The target is RelE, the mRNA-degrading endonuclease of a RelBE toxin-antitoxin system from Streptosporangiaceae.

Target sequence: MSEYERAPFELVVGAAARRAISDKLPADIAVGAVEFITSALLENPYRVGKELHEPLTGVHSARLMRDWRILYEIHDEQEPREVHILDIRHRADAYQRR

Starting nanobody, numbered sequentially along the chain: QVQLVESGGGLVQAGGSLRLSCAASGLTDDILWIGWFRQAPGKEREFVAAILWAGVIFYADSVKGRFTISRDNSKNTQYLQMNSLKPEDTAVYYCAADTKYFSRRSPRADYWGQGTQVTVSS

Structure prediction before any mutation:
């Protein structure tokens, strides 16, 4: 059973990430974020980022351009499989709680 | 309350063009995407095109290069310009929108219009 026999992950965007895209990110970063979370991230969310350590166990982080991070969860134990975008933050404060 | 109303469907000969409109009311600034799905008789509803936040646009492969989605910022209306129409484009076309869930495969959305019939004769 190979990876490409399963349906791609579906996208769910959490409230903090929605606010970041609509209100807080520079425009070019917002475009890049939407393009990434709707394409490469859903194709292989394990490959494009890495799982974080405590206290953020279960949260994954992927780079968006040089200075930004997308925080997400992978819900692979269900159908349809889902990637939940939690937040998009600058690298300087990306791994702080809240 | 969000309402989506489609218009512009009809009968057209193959090779022709048609423009669909979707008028939205009650739409908030937190919509993730607005776009179109279609359903042919006996088939499942399938993705056609969508406009996401930041102006990012997706098309289904089967319509890319022939269909253009756009939005009139002043009228809360989005349009689907359909050119070089083929009989296989015959379907009911639904306007759809959602605040957090997006898929180019699953026809899942919180808001759907009633649909407008497009029929392309050979």

All structures and binding outcomes here come from a model, and none has been measured.

## Mutant 1: position 34

Problem: What does valine in place of the binder's Ile34, in CDR1, do?

Solution: The predicted effect is neutral, so the starting design remains the baseline. Neither side chain keeps a contact with the target, which may be why losing one carbon matters little.

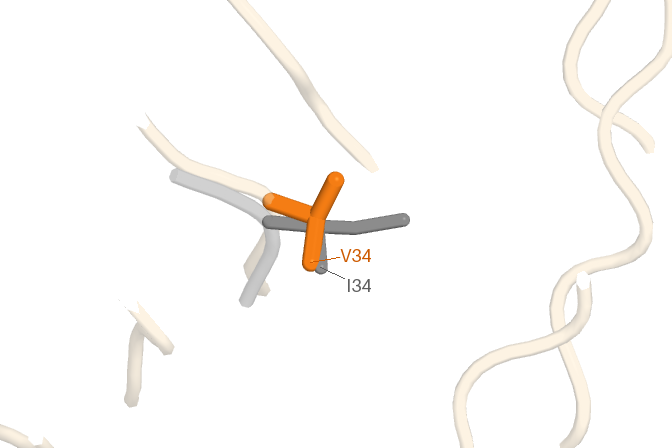
Valine in place of Ile34, with the old side chain gray and the new one orange; target residues, blue in other close-ups, are too distant to appear. Throughout, dashed lines are the polar contacts of just the one model drawn; the text goes by what most predictions agree on, which may be fewer bonds.

## Mutant 2: position 54

Problem: How does glycine in place of Ala54, in CDR2, fare?

Solution: It is superior by the score and becomes the baseline. Alanine rests against target Val31, which glycine only grazes. Next door, binder Trp53 leaves target Arg18 and gains Ser22 and Ala30, so removing the methyl may give this bulky ring room to settle.

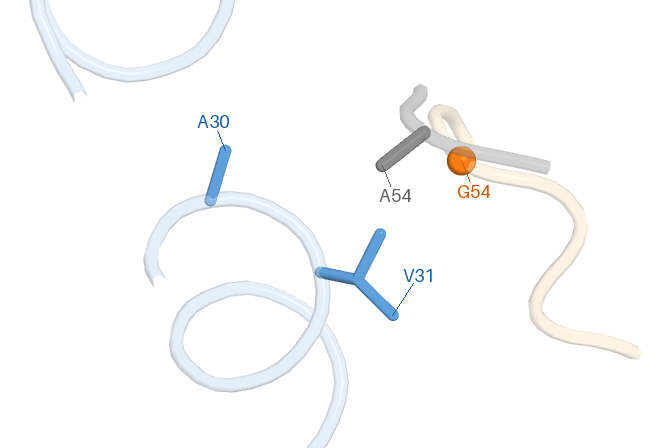
Glycine in place of Ala54, beside target Ala30 and Val31.

## Mutant 3: position 108

Problem: What happens with valine in place of Arg108, in CDR3?

Solution: The mutant is far less likely to bind, by the model. Arginine forms a salt bridge with target Glu82 that short, uncharged valine cannot replace. Binder Ser106 also loses its hydrogen bond to target Glu10, and new polar contacts elsewhere apparently fail to compensate.

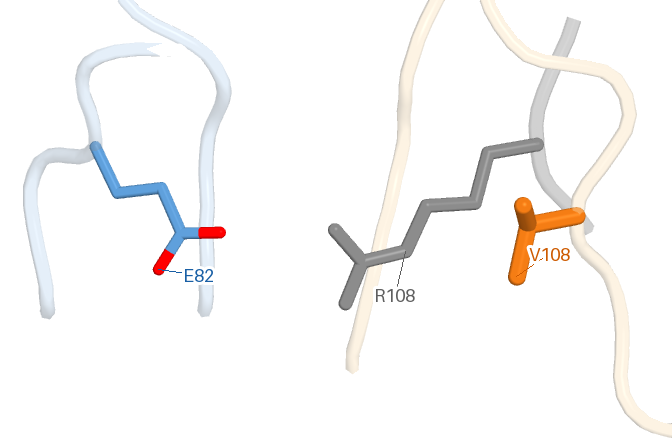
Valine in place of Arg108, with target Glu82.

## Mutant 4: positions 32, 103 and 104

Problem: What comes of serine in place of Leu32 in CDR1, with leucine in place of Ser103 and lysine in place of Arg104 in CDR3?

Solution: The predicted effect is strongly negative, and the model cannot place the binder reliably. In the baseline, Leu32 lies against target Val13, Ser103 hydrogen-bonds to target Glu10, and Arg104 to the backbone of target Thr38. Disturbing any of these could be responsible.

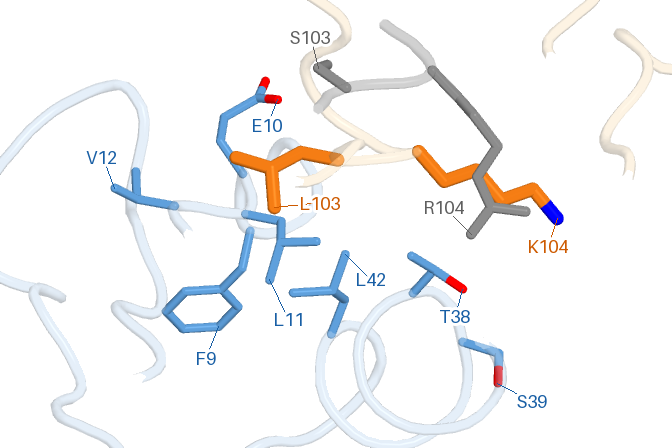
Leucine in place of Ser103 and lysine in place of Arg104, overlaid on the baseline pose near target Glu10 and Thr38.

## Mutant 5: positions 52 and 103

Problem: How do tyrosine in place of Leu52 (CDR2) and threonine in place of Ser103 (CDR3) do together?

Solution: The pair is far inferior by the score. Tyrosine keeps leucine's contact with target Val34 but loses Thr38, threonine drops serine's hydrogen bond to target Glu10, and the binder shifts. Added bulk at either site may spoil the fit.

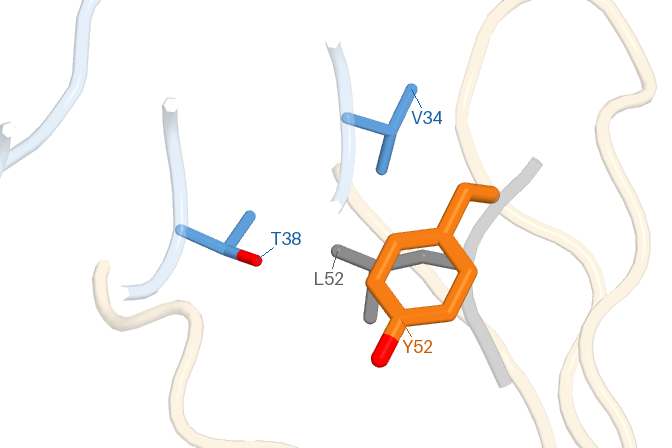
Tyrosine in place of Leu52, with target Val34 and Thr38.

## Mutant 6: positions 31, 33 and 101

Problem: What about leucine in place of Ile31 and phenylalanine in place of Trp33 in CDR1, plus phenylalanine in place of Tyr101 in CDR3?

Solution: By the model, binding is less likely. Tyr101 hydrogen-bonds to target Glu10 and lies against Glu10 and Val12, whereas phenylalanine, lacking the hydroxyl, only brushes target Phe9 and Glu10. Leu31 skims target Arg18, position 33 still has no lasting contact, and the binder moves. No single edit can be blamed.

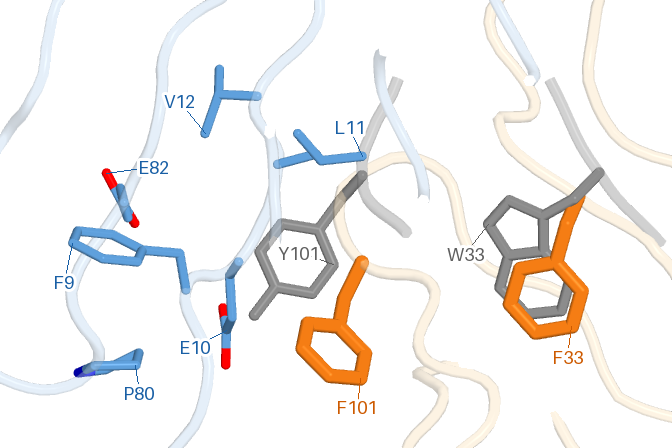
Phenylalanine in place of both Tyr101 and Trp33, with target Phe9, Glu10 and Val12.

## Mutant 7: positions 32, 53 and 105

Problem: What follows from one edit per CDR: tryptophan in place of Leu32, phenylalanine in place of Trp53 and alanine in place of Arg105?

Solution: The mutant is far inferior by the score, with no trustworthy arrangement of the complex. In the baseline, Leu32 meets target Val13, Trp53 covers target Ile21, Ser22 and Ala30, and Arg105 meets target Pro8. With all three resized, the cause stays open.

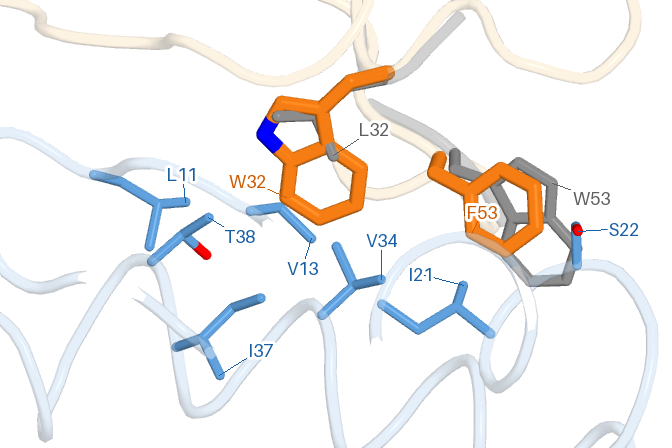
Phenylalanine in place of Trp53 and tryptophan in place of Leu32, overlaid on the baseline pose near target Val13, Ile21 and Ser22.

## Mutant 8: position 31

Problem: What does leucine in place of the binder's Ile31 do alone?

Solution: The predicted effect is negative. Neither residue holds a target contact, so direct interactions do not explain it. Binder Leu52 loses target Val34, and binder Trp53 loses target Ser22 and Ala30, suggesting an indirect effect on CDR2.

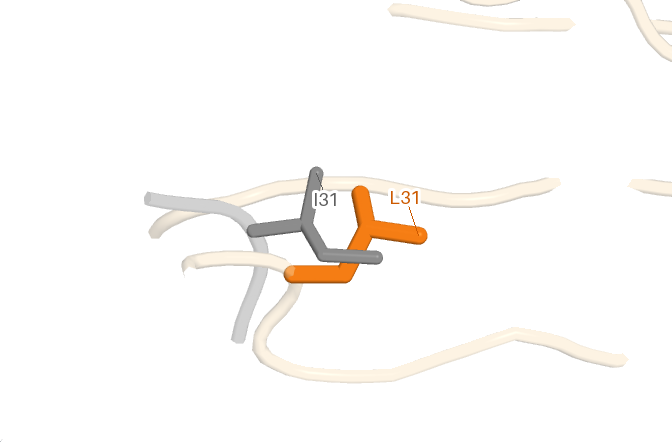
Leucine in place of Ile31, with no target residue near enough to draw.

## Mutant 9: position 108

Problem: How does glutamine in place of the binder's Arg108 compare?

Solution: It is far inferior by the score. As with valine, the salt bridge to target Glu82 disappears, along with the bond from binder Ser106 to target Glu10. Polarity alone seems insufficient without arginine's charge and reach.

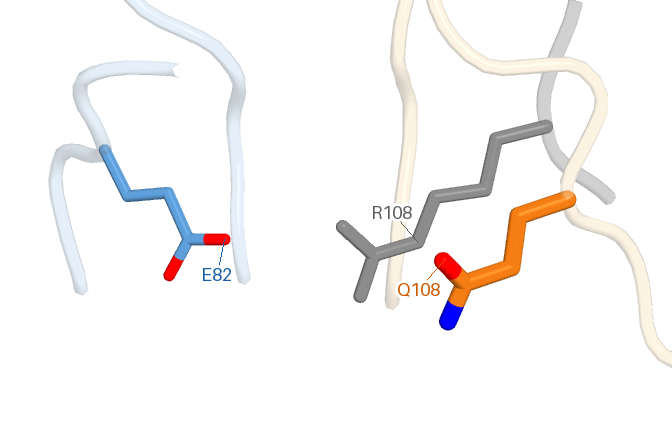
Glutamine in place of Arg108, with target Glu82.

## Mutant 10: positions 56, 99 and 105

Problem: What results from methionine in place of Val56 in CDR2, with isoleucine in place of Thr99 and asparagine in place of Arg105 in CDR3?

Solution: This mutant is less likely to bind, by the model. Position 56 still meets target Val34 and Glu35, position 105 still meets target Pro8, and Ile99 touches target Arg18 more fully than threonine does. These contacts leave the decline unexplained.

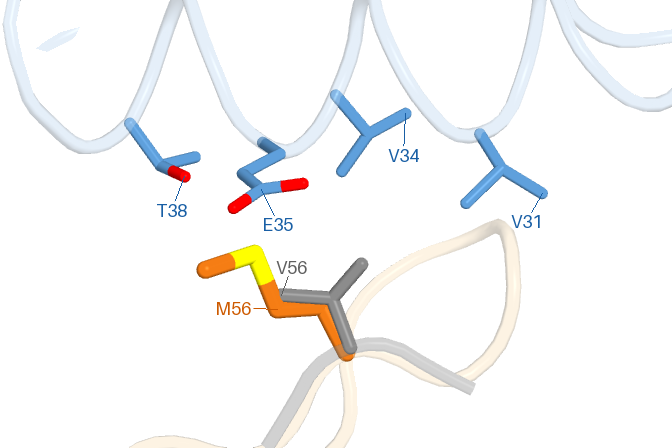
Methionine in place of Val56, near target Val31, Val34 and Glu35.

## Mutant 11: position 52

Problem: What does tyrosine in place of the binder's Leu52 do by itself?

Solution: It is inferior by the score. Tyrosine retains target Val34 and Thr38, but the binder shifts, perhaps to accommodate the ring, and its Lys100 loses a backbone hydrogen bond to target Val13. The steeper drop in mutant 5 suggests that threonine at 103 adds a cost there.

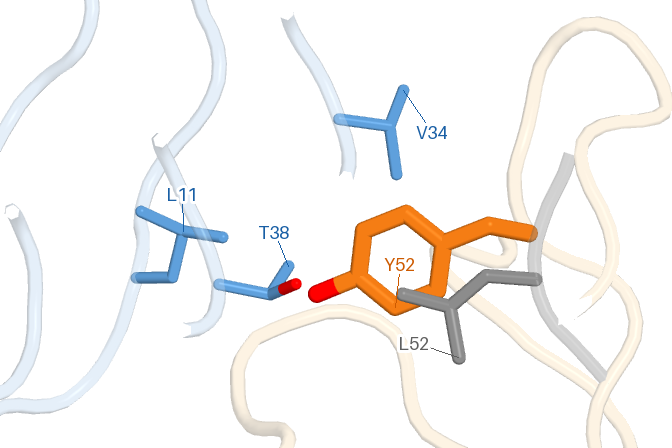
Tyrosine in place of Leu52, with target Leu11, Val34 and Thr38.

## Mutant 12: positions 53 and 100

Problem: What happens with leucine in place of Trp53 (CDR2) and methionine in place of Lys100 (CDR3)?

Solution: The predicted effect is strongly positive, and both edits join Gly54 in the baseline. On the target, Leu53 keeps Ile21 and trades Ser22 and Ala30 for Arg18. Met100 preserves the backbone bond to target Val13 and lies against Val12 instead of Arg18. Binder Thr99 gains a backbone hydrogen bond to target Arg18, while binder Leu52 loses target Thr38.

Leucine may fit the helical surface more easily, and methionine may help by removing a positive charge near the target's arginine. Their contributions cannot be separated here.

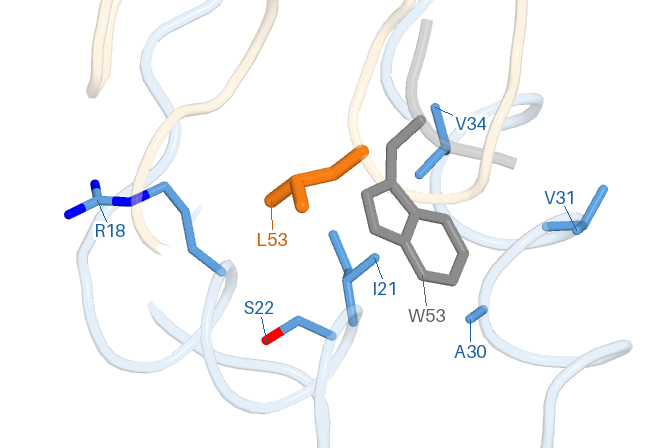
Leucine in place of Trp53, near target Arg18, Ile21, Ser22 and Ala30.

## Mutant 13: position 58

Problem: How does lysine in place of Phe58, in CDR2, fare?

Solution: Binding is far less likely, by the model, which finds no dependable placement. Phenylalanine rests on target Thr38, and a flexible, charged chain is probably a poor substitute for its flat, nonpolar face.

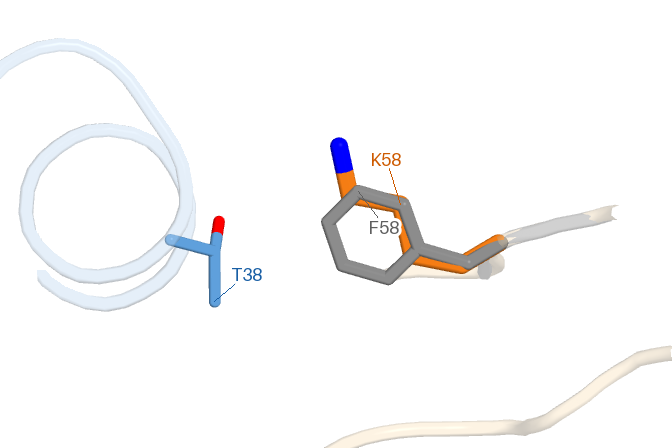
Lysine in place of Phe58, overlaid on the baseline pose beside target Thr38.

## Mutant 14: positions 58, 102 and 105

Problem: What about leucine in place of Phe58 in CDR2, with serine in place of Phe102 and tyrosine in place of Arg105 in CDR3?

Solution: The combination is far inferior by the score, and its docking is uncertain. The original residues contact target Thr38, the Leu11 backbone and Pro8, respectively. Losing the ring at 58 may matter again, but the other edits cloud that reading.

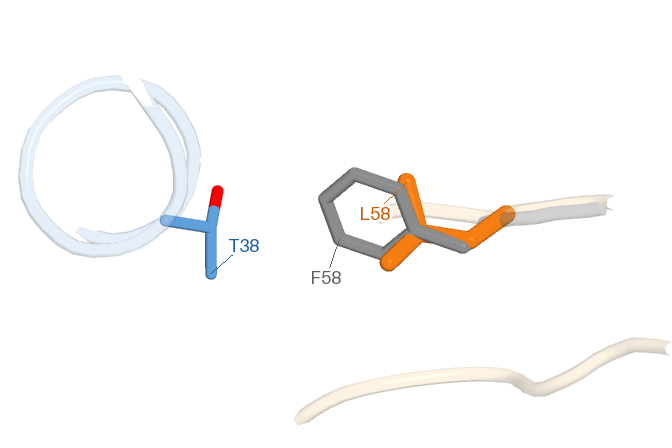
Leucine in place of Phe58, overlaid on the baseline pose beside target Thr38.

## Mutant 15: positions 53 and 101

Problem: How does the binder respond to tryptophan in place of Leu53 and leucine in place of Tyr101?

Solution: The predicted effect is strongly negative, leaving no reliable complex to inspect. In the baseline, Leu53 meets target Arg18 and Ile21, and Tyr101 lies over target Glu10 and Val12. Earlier designs dock with Trp53, which casts suspicion on losing the tyrosine, though both edits may contribute.

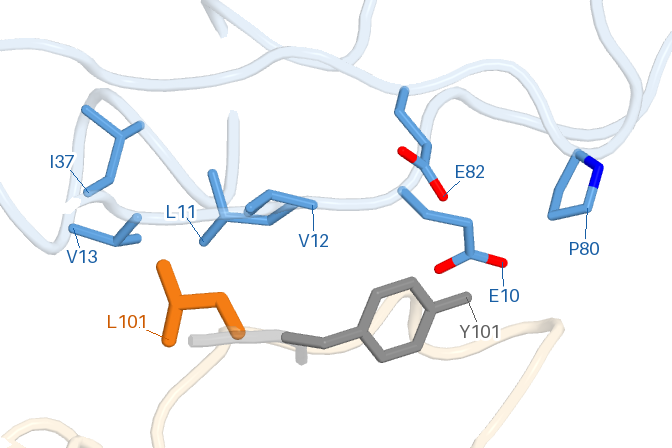
Leucine in place of Tyr101, overlaid on the baseline pose near target Glu10 and Val12.

## Mutant 16: positions 32, 102 and 105

Problem: What do tryptophan in place of Leu32, tyrosine in place of Phe102 and tryptophan in place of Arg105 do to the binder?

Solution: They make it far less likely to bind, by the model. Trp32 reaches beyond target Val13 to Leu11, Val34 and Ile37. Tyr102 keeps the backbone bond and adds packing against target Leu11 and Thr38, while Trp105 retains target Pro8. The contacts do not explain the loss, although crowding or the missing charge might.

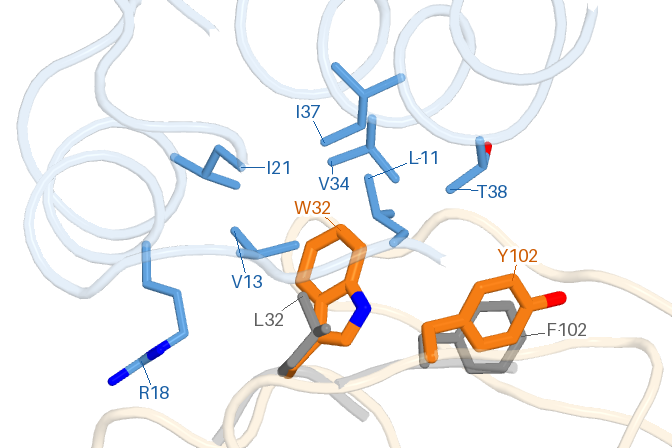
Tryptophan in place of Leu32 and tyrosine in place of Phe102, with target Leu11, Val13, Val34, Ile37 and Thr38.

## Mutant 17: position 56

Problem: What comes of alanine in place of Val56, in CDR2?

Solution: The mutant is inferior by the score. Valine sits against target Val34, which alanine scarcely reaches, so the likely cost is lost hydrophobic packing on the helix.

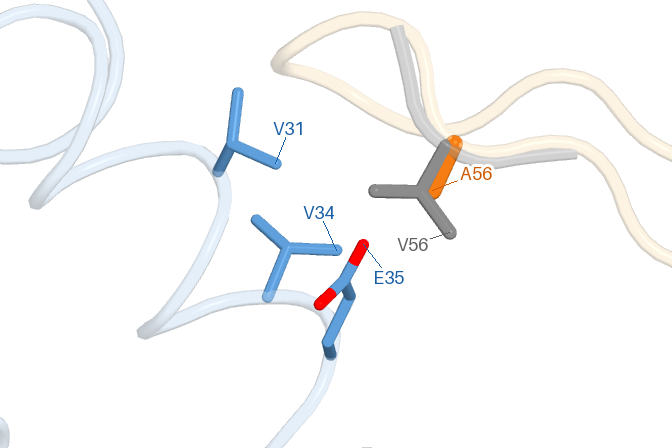
Alanine in place of Val56, near target Val31, Val34 and Glu35.

## Mutant 18: positions 100 and 102

Problem: How do lysine in place of Met100 and tryptophan in place of Phe102, both in CDR3, compare?

Solution: The mutant is about level by the score, and the baseline stays. Backbone bonds to target Val13 and Leu11 persist, lysine keeps the contact with target Val12, and tryptophan adds packing on target Leu11. Bonding through the main chain may explain the tolerance. The result hints that Leu53 drives the gain in mutant 12, unless Trp102 masks a cost of lysine.

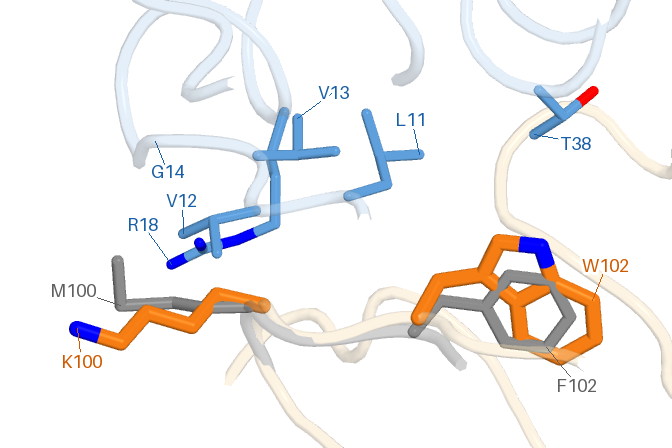
Lysine in place of Met100 and tryptophan in place of Phe102, along target Leu11, Val12 and Val13.

## Mutant 19: positions 34, 54 and 99

Problem: What happens to the binder with valine in place of Ile34, alanine in place of Gly54 and arginine in place of Thr99?

Solution: The predicted effect is positive, and all three edits enter the baseline. Where glycine only grazes target Ile21 and Val31, alanine nestles against Ala30 and Val31. Arg99 keeps the backbone bond to target Arg18, binder Val34 has no lasting contact, and binder Arg105 gains a hydrogen bond to the backbone of target Phe9. A methyl at 54 may fit better beside Leu53 than beside tryptophan, but no edit is isolated.

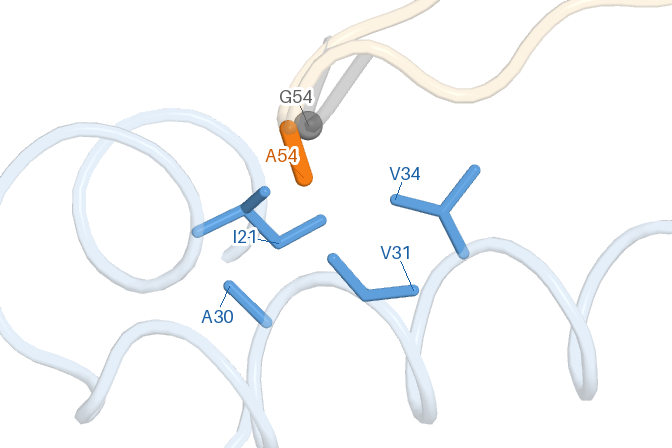
Alanine in place of Gly54, near target Ile21, Ala30 and Val31.

## The resulting design

Mutant 19 is the best overall and is far more likely to bind than the starting nanobody, by the model. It carries valine in place of Ile34, leucine in place of Trp53, arginine in place of Thr99 and methionine in place of Lys100, with position 54 back at alanine.

Final sequence: QVQLVESGGGLVQAGGSLRLSCAASGLTDDILWVGWFRQAPGKEREFVAAILLAGVIFYADSVKGRFTISRDNSKNTQYLQMNSLKPEDTAVYYCAADRMYFSRRSPRADYWGQGTQVTVSS

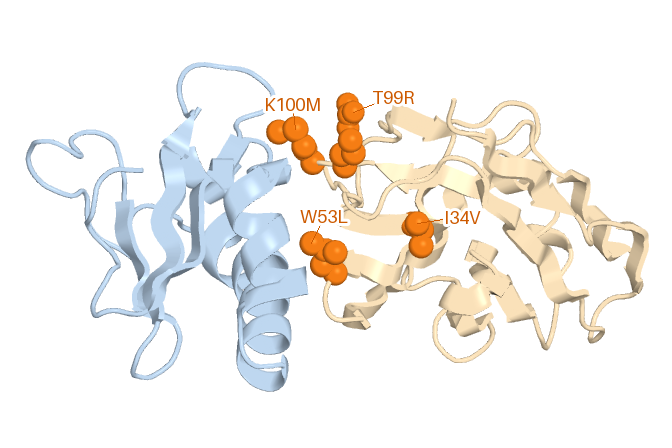
The final complex, with the target pale blue, the binder pale orange and side chains that differ from the start as orange spheres.

## What this target wants

Along the target's strand, the predictions favor a CDR3 that pairs backbone to backbone, binder positions 100 and 102 with target Val13 and Leu11. Methionine with phenylalanine serves about as well as lysine with tryptophan. Nearby, they favor keeping binder Tyr101, Ser103 and Arg105 around target Glu10, although those are only edited in combinations. The clearest polar preference is for binder Arg108 opposite target Glu82.

On the target's helices, the predictions favor modest hydrophobic side chains from CDR2: Leu52 and Val56 against target Val34, Leu53 against target Arg18 and Ile21, and a tiny residue at 54 suited to its neighbor. Binder Phe58 supplies a ring against target Thr38. In the final model, CDR1 adds Leu32 against target Val13 and a salt bridge from Asp30 to target Arg18.

The predictions argue against neutral residues at binder position 108, lysine at 58, tyrosine at 52, alanine at 56 and leucine at 31. They also discourage adding several large aromatics at once, since a design can touch more of this target and still be less likely to bind, by the model.